How does a binder grip a surface where charged side chains, exposed backbone and greasy patches lie side by side? Charges need suitable partners, backbone needs hydrogen bonds, and nonpolar groups need a close fit. This is the problem posed by a nucleotidyltransferase domain-containing protein from Serratia, and the binder is a nanobody. All structures and binding effects here are computational predictions, with no experimental measurements behind them.

Target sequence: MALIPTVTAFPLQQAFIPLLEALTAELPRQFPALIHSIYLYGSVARGEALPGVSDLDITLLLIKPADSGVLQRLEAWRQAFQLEQRLVSKVDFDIGCVDEALAPEHHDSWGFWLKHHCRCLWGEDVSAVFPLFQPDRRIALAVNADLYRVLTRYREQLLQQGRYRMRGA

Starting nanobody: QVQLVESGGGLVQAGGSLRLSCTASGRTFSELDIAWFRQAPGKEREFLATVFRRSGSTYYMDSVKGRFTISRDKGKNTVYLQMDSLKPEDTAVYYCTARLVGIESTDYWGQGTQVTVSS

Predicted starting complex, target first:
């Protein structure tokens, strides 16, 4: 039975290791009762990043749902950290919480995301609770919905309309 | 290097109980994310339960919630899976797993212990 591969099957580019070390040393230290786990996704996770051009893409799971004050503190930290970085053009946070990620209704979205698109860099790796996913209709629809969601969000920005559950929103 | 050893499997009648143990050597469970999985013949490996090392929170799959309890004994570097109200469909090889999280994370698996539930 064929299984969908994980991003962890690809080696990280050595040039990006110090950046990831800096992130995982500083972010949990600055938010010690808040951060549950930190995950890398995107081109850096796939070993395909272009120095100075690519984004640093982070999925961040919090211990509990964030209020606006917490989100403001995280955004301020993200901006300050980003200004110190020459290797990436942006630092992006995709923020969720553990209970949301483990909710049964999110198994094929959060579960698949964490298991196949993410590498856990720090904390307690929630993706460990999920099996490797198989290609089936349910997964194909979830994957296609993510692509469709991105295209729909772009269209919605032009029309100021839209609905689709966004990961980490 | 981490080695995981499961024990406590065996044959039990439906409705009965077993307690599985997983003992780690090489590192303490304070450094590891620990989970229990099982695999019945011809089926995919199935996550059952975890205890998160920092928070102490537990998570269970619905099929075992209320019947299985994960716990740990820090003094013995051991994690337990208490299995109550066992059913024939619980028959499987049970695995303890651990992940050492980092930029280059490492996964560890025990050898597995057989649990057989007779009707």
């Amino acid at each position: 039975m064929a299984l969908i591969p994980t991003v962890t099957a690809f080696p990280l580019q050595q040039a990006f290791i110090p950046l990831l070390e800096a992130l995982t040393a500083e972010l949990p230290r600055q938010f010690p009762a808040l951060i549950h786990s930190i995950y890398l996704y995107g081109s850096v996770a796939r070993g395909e990043a272009l120095p100075g051009v690519s984004d640093l893409d982070i999925t961040l799971l919090l211990i509990k749902p964030a209020d606006s004050g917490v989100l403001q503190r995280l955004e301020a930290w993200r901006q300050a950290f980003q200004l110190e970085q020459r290797l990436v053009s942006k630092v992006d946070f995709d923020i969720g919480c553990v209970d949301e990620a483990l909710a049964p209704e999110h198994h094929d979205s959060w579960g698949f995301w964490l298991k196949h698109h993410c590498r856990c860099l720090w904390g307690e790796d929630v993706s460990a609770v999920f099996p490797l996913f198989q290609p089936d209709r349910r997964i194909a629809l979830a994957v296609n919905a993510d692509l469709y969601r991105v295209l729909t969000r772009y269209r919605e920005q032009l029309l100021q309309q839209g609905r689709y559950r966004m990961r980490g929103a | 290097q981490v080695q995981l050893v499961e024990s406590g499997g065996g044959l039990v009648q439906a409705g009965g109980s077993l307690r599985l143990s997983c003992t780690a050597s090489g590192r303490t469970f304070s450094e590891l994310d620990i989970a229990w999985f099982r695999q019945a013949p011809g089926k995919e490996r199935e996550f059952l339960a975890t205890v998160f090392r920092r928070s102490g929170s537990t998570y269970y799959m619905d099929s075992v919630k209320g019947r299985f309890t994960i716990s740990r004994d820090k003094g013995k570097n051991t994690v337990y899976l208490q299995m109550d109200s066992l059913k024939p469909e619980d028959t499987a090889v049970y695995y303890c797993t651990a992940r050492l999280v980092g930029i280059e994370s490492t996964d560890y698996w025990g050898q597995g212990t057989q649990v057989t539930v007779s009707s």

Numbering runs sequentially along each chain, without an antibody scheme. Every substitution is in the binder, and each design is built on and compared with the reference, the best design so far.

Binder V101 in CDR3 rests on target C120 and W122, while G102 grazes C120 and L121. Does V to Y at position 101, with G to V at position 102, strengthen the binder's hold?

Prediction: No, binding gets weaker. No reliable pose emerges. Both substitutions add bulk against a target strand, so crowding is plausible, but neither can be blamed alone.

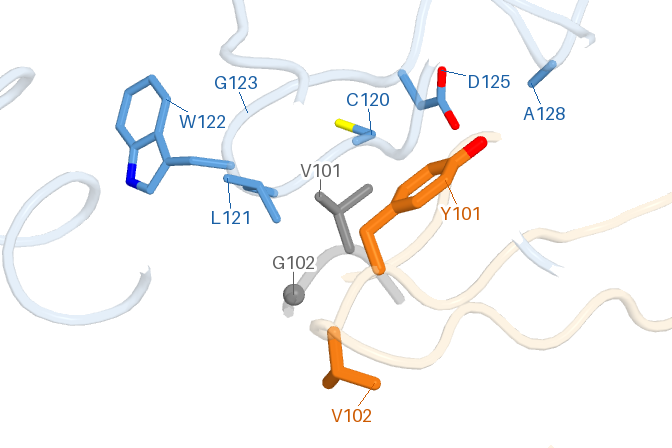
V to Y at 101 and G to V at 102 near target C120, L121 and W122, with old side chains gray, new ones orange and target residues blue. Here and below, any dashes link polar atoms that lie close in one sampled model; the discussion ignores those that don't recur across predictions.

In CDR2, binder F52 lies against target H36, L102, E124 and V126, and the S55 backbone hydrogen-bonds to E124. Is binding worse or better with F to I at position 52 and S to H at position 55?

Prediction: Worse. The binder's placement becomes uncertain. Losing the flat ring, enlarging the serine, or both could be responsible.

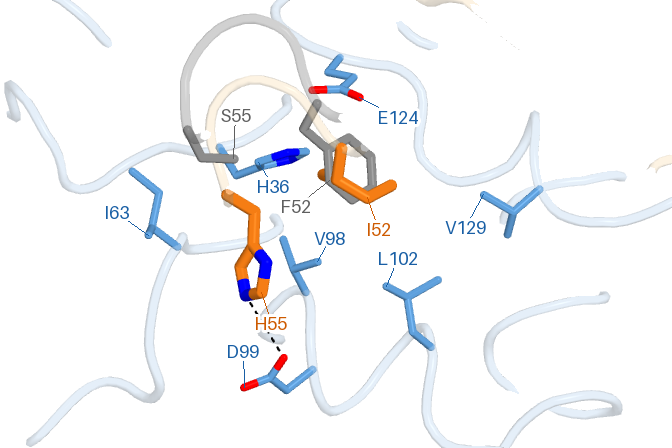
F to I at 52 and S to H at 55, with target H36, L102 and E124.

Binder E104 in CDR3 forms a salt bridge with target R119. Does E to D at position 104 weaken or strengthen the association?

Prediction: It does neither. The shorter acid finds no steady partner, and binder D33 and R53 lose some contacts with target E124, including an unfavorable pairing of acids. The bridge appears dispensable.

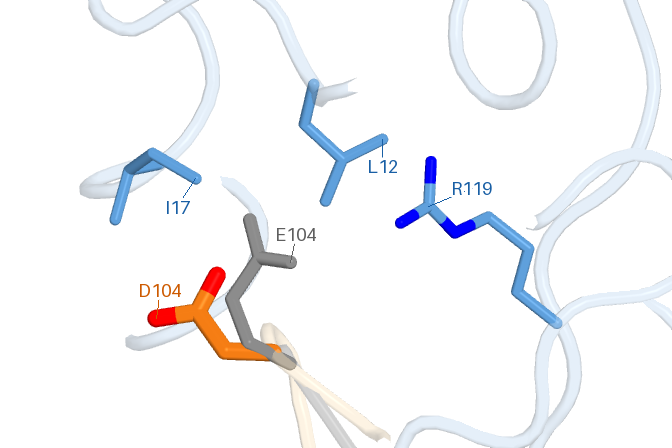
E to D at 104, with target L12, I17 and R119.

Would E to S at position 104, which removes the charge facing target R119, bind less well than the reference?

Prediction: No, about as well. Serine also makes no lasting contact. Both results suggest that this bridge adds little, perhaps because water competes for the charges. The reference keeps E104.

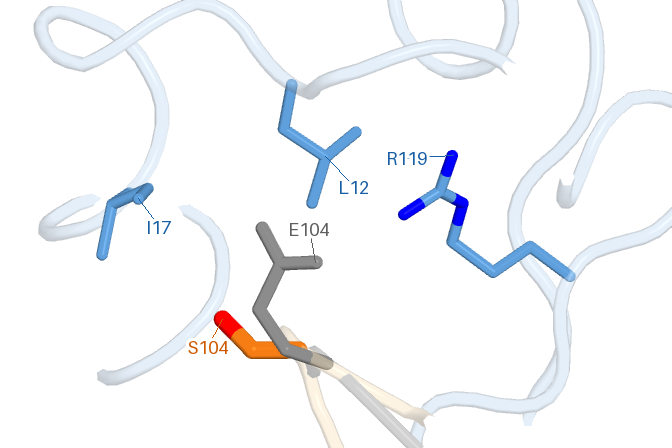
E to S at 104, with target L12, I17 and R119.

Binder Y59 in CDR2 leans on target L102. Which direction does binding move with Y to K at position 59?

Prediction: Downward. The complex has no dependable pose. A flexible, charged lysine probably covers leucine less well than a ring does.

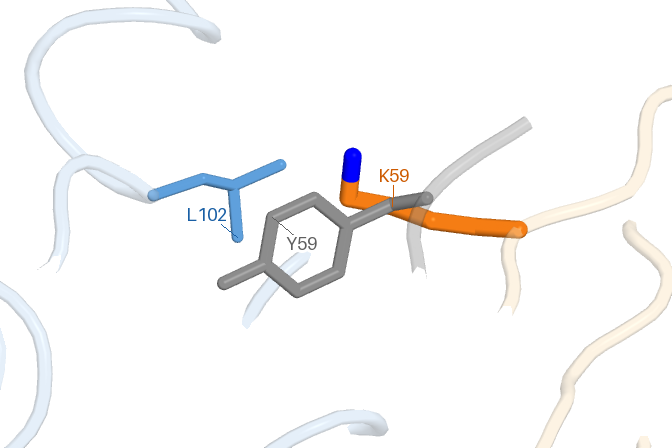
Y to K at 59, with target L102.

Binder G102 only brushes target C120 and L121. Does G to W at position 102 strengthen the hold?

Prediction: No, binding gets weaker. The binder cannot be placed with confidence. Glycine may let the loop approach the strand closely, leaving no room for tryptophan.

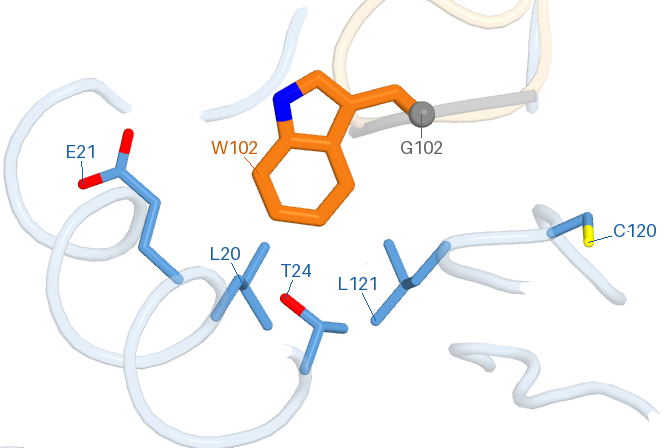
G to W at 102, with target L20, E21, C120 and L121.

Binder D33 in CDR1 sits against the like-charged target E124 and hydrogen-bonds to the D125 backbone. Is binding worse or better with D to K at position 33, plus G to S at position 102 beside target C120 and L121?

Prediction: Worse. No trustworthy pose results. Lysine might relieve repulsion, but cannot accept a hydrogen bond as aspartate can. Every design replacing G102 has also lost ground, so the cause remains unresolved.

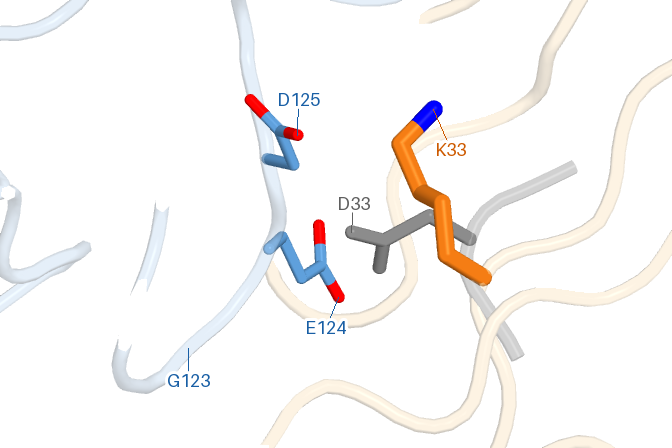
D to K at 33, with target G123, E124 and D125.

Binder F52 contacts target H36, L102, E124 and V126. Does F to W at position 52 weaken or strengthen the association?

Prediction: It strengthens it, and W52 enters the reference. Tryptophan's only steady packing partner is target E124, so the contacts do not explain the gain. Its broader ring may cover that loop better.

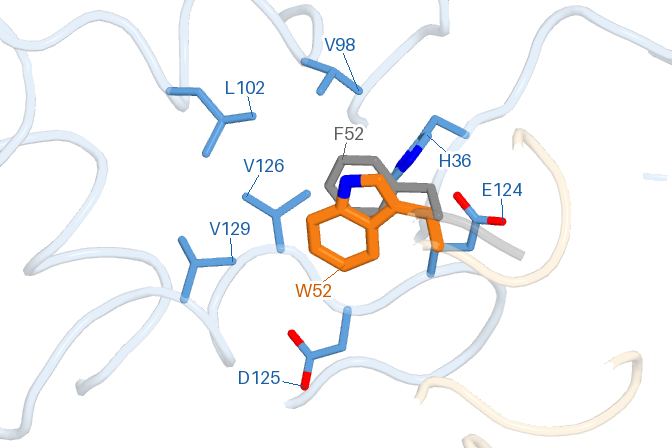
F to W at 52, with target H36, L102, E124 and V126.

Binder S55 hydrogen-bonds to target E124 through its backbone. Would S to F at position 55 bind less well than the reference?

Prediction: Yes, far less well. No convincing pose remains. Along with the earlier histidine design, this suggests that a ring here disturbs the loop's fit around E124.

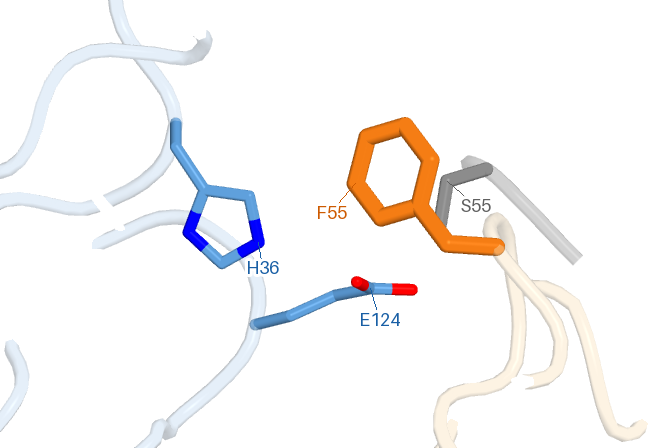
S to F at 55, with target H36 and E124.

Binder R54 in CDR2 rests on target W122, and its backbone hydrogen-bonds to E124. Which direction does binding move with R to D at position 54?

Prediction: Downward. Aspartate keeps no steady contact. It offers little packing surface and is probably repelled by target E124.

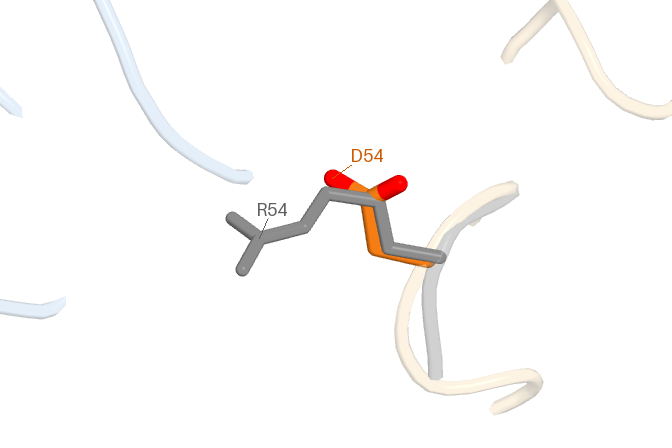
R to D at 54, with the old binder laid onto the new pose and no target residue close enough to be drawn.

Binder I103 in CDR3 nestles among target I17, L20, E21 and L121. Does I to G at position 103 strengthen the hold?

Prediction: No, binding gets much weaker. The pose becomes unreliable. Isoleucine likely anchors the loop in this largely hydrophobic patch, which glycine would leave unfilled.

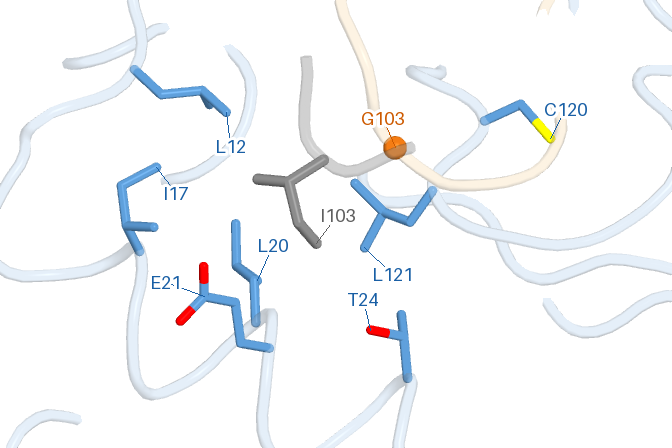
I to G at 103, with the variant laid onto the earlier design's pose near target I17, L20, E21 and L121.

Binder R99 in CDR3 makes a salt bridge with target D125. Is binding worse or better with R to Y at position 99?

Prediction: Much better, and Y99 joins W52 in the reference. Tyrosine hydrogen-bonds to target K115 and packs against A128. Binder F37 also gains target F130 and P131, and binder T50 gains V129. This broader fit seems to outweigh the lost bridge.

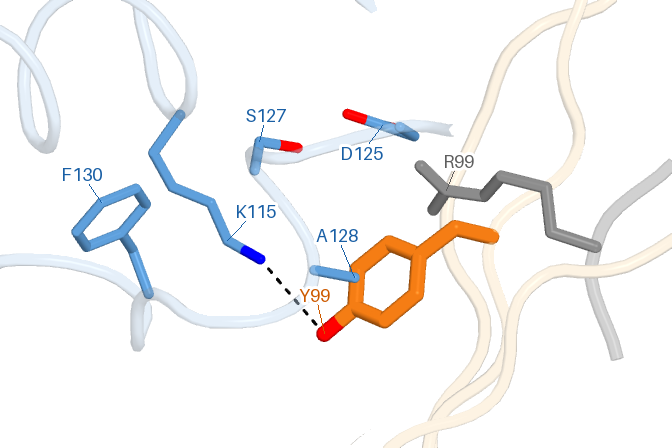
R to Y at 99, with target K115, D125 and A128.

In CDR2, binder G56 grazes target E124, and Y59 covers target L102 and V129. Do G to Y at position 56 and Y to F at position 59 together weaken or strengthen the association?

Prediction: They weaken it greatly. The binder has no credible placement. A ring at 56 may crowd the loop, or the hydroxyl at 59 may matter; the pair cannot distinguish these.

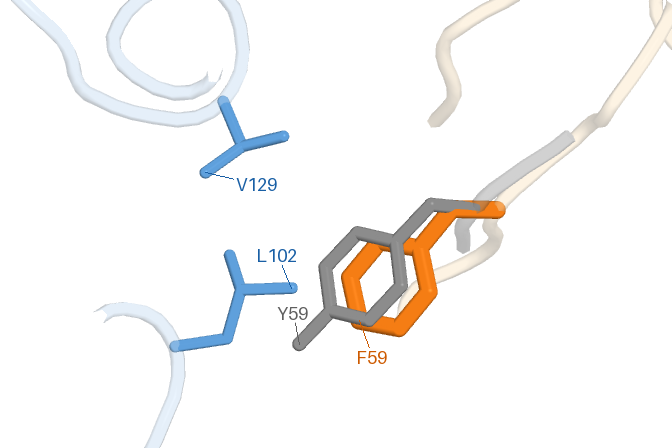
Y to F at 59, with target L102 and V129.

Binder Y99 hydrogen-bonds to target K115 and rests on A128. Would Y to I at position 99 bind less well than the reference?

Prediction: Yes, far less well. Isoleucine packs on target D125 and A128 but loses the hydrogen bond. Binder D107 picks up a salt bridge to K115, while binder V101 and I103 lose target L121 and E21, respectively. Hydrophobicity alone seems insufficient, pointing to tyrosine's ring and hydroxyl.

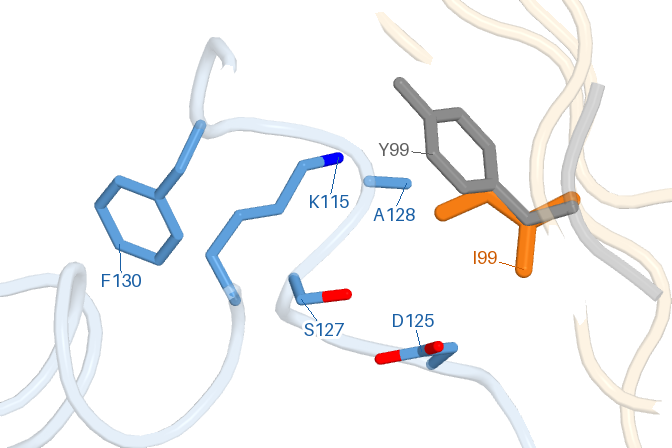
Y to I at 99, with target K115, D125 and A128.

Binder R54 now lies on target W122 and E124, with a backbone hydrogen bond to the latter, and D107 in CDR3 skims target T8. Which direction does binding move with R to L at position 54 and D to Q at position 107?

Prediction: Upward, and both enter the reference. L54 packs on target G123 and E124 and keeps the backbone bond, while Q107 lightly touches T6, T8, K115 and L132. Binder E44 gains a salt bridge with target R138, though binder D33 again nears E124. Position 54 apparently needs no positive charge, but neither substitution earns the credit alone.

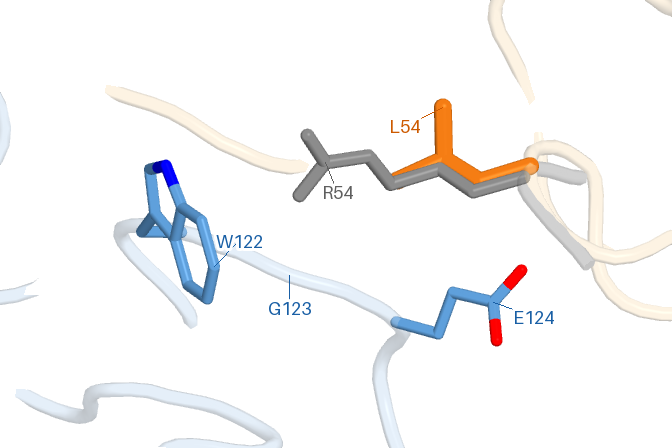
R to L at 54, with target W122, G123 and E124.

Binder T50 in CDR2 grazes target A128 and V129, and S105 in CDR3 hydrogen-bonds to target R119 through both backbone and side chain. Does T to V at position 50, with S to D at position 105, strengthen the hold?

Prediction: No, binding gets much weaker. V50 makes the same light contacts, while D105 presses on target T8 and R119 without serine's hydrogen bonds. Binder Q107 gains a bond to target K115, but binder E44 loses R138 and W52 loses V129. The missing serine bonds are a plausible cause, though valine may contribute.

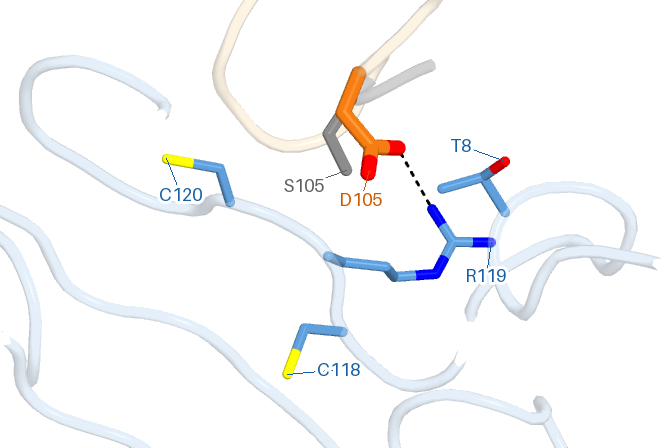
S to D at 105, with target T8, R119 and C120.

The best design overall carries W52, L54, Y99 and Q107. It is predicted to bind far better than the starting nanobody, with a confidently modelled interface.

Final sequence: QVQLVESGGGLVQAGGSLRLSCTASGRTFSELDIAWFRQAPGKEREFLATVWRLSGSTYYMDSVKGRFTISRDKGKNTVYLQMDSLKPEDTAVYYCTAYLVGIESTQYWGQGTQVTVSS

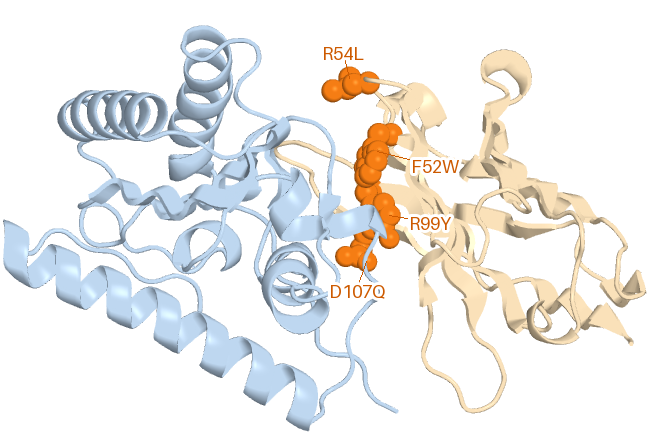
The whole final complex, with the target pale blue, the binder pale orange and side chains that differ from the start as orange spheres.

What does this target want from a binder? In CDR3, the predictions favor tyrosine at 99 reaching target K115, and hydrophobic I103 against target I17 and L20. They also favor keeping compact V101, G102 with its backbone bond to target C120, and S105 bonded to target R119.

In CDR2, they favor tryptophan at 52, a small residue at 55 beside target E124, and tyrosine at 59 over target L102 and V129. Leucine at 54 is favored together with glutamine at 107. Framework F37 and F47 add modelled packing around target V129, though neither is varied.

The predictions argue against bulk at 55 or 102, an acid at 54, lysine at 59, isoleucine at 99 and stripping the side chain from 103. Salt bridges appear negotiable, since those at 99 and 104 can go without a predicted loss, while close packing and well-placed hydrogen bonds seem to carry the interface.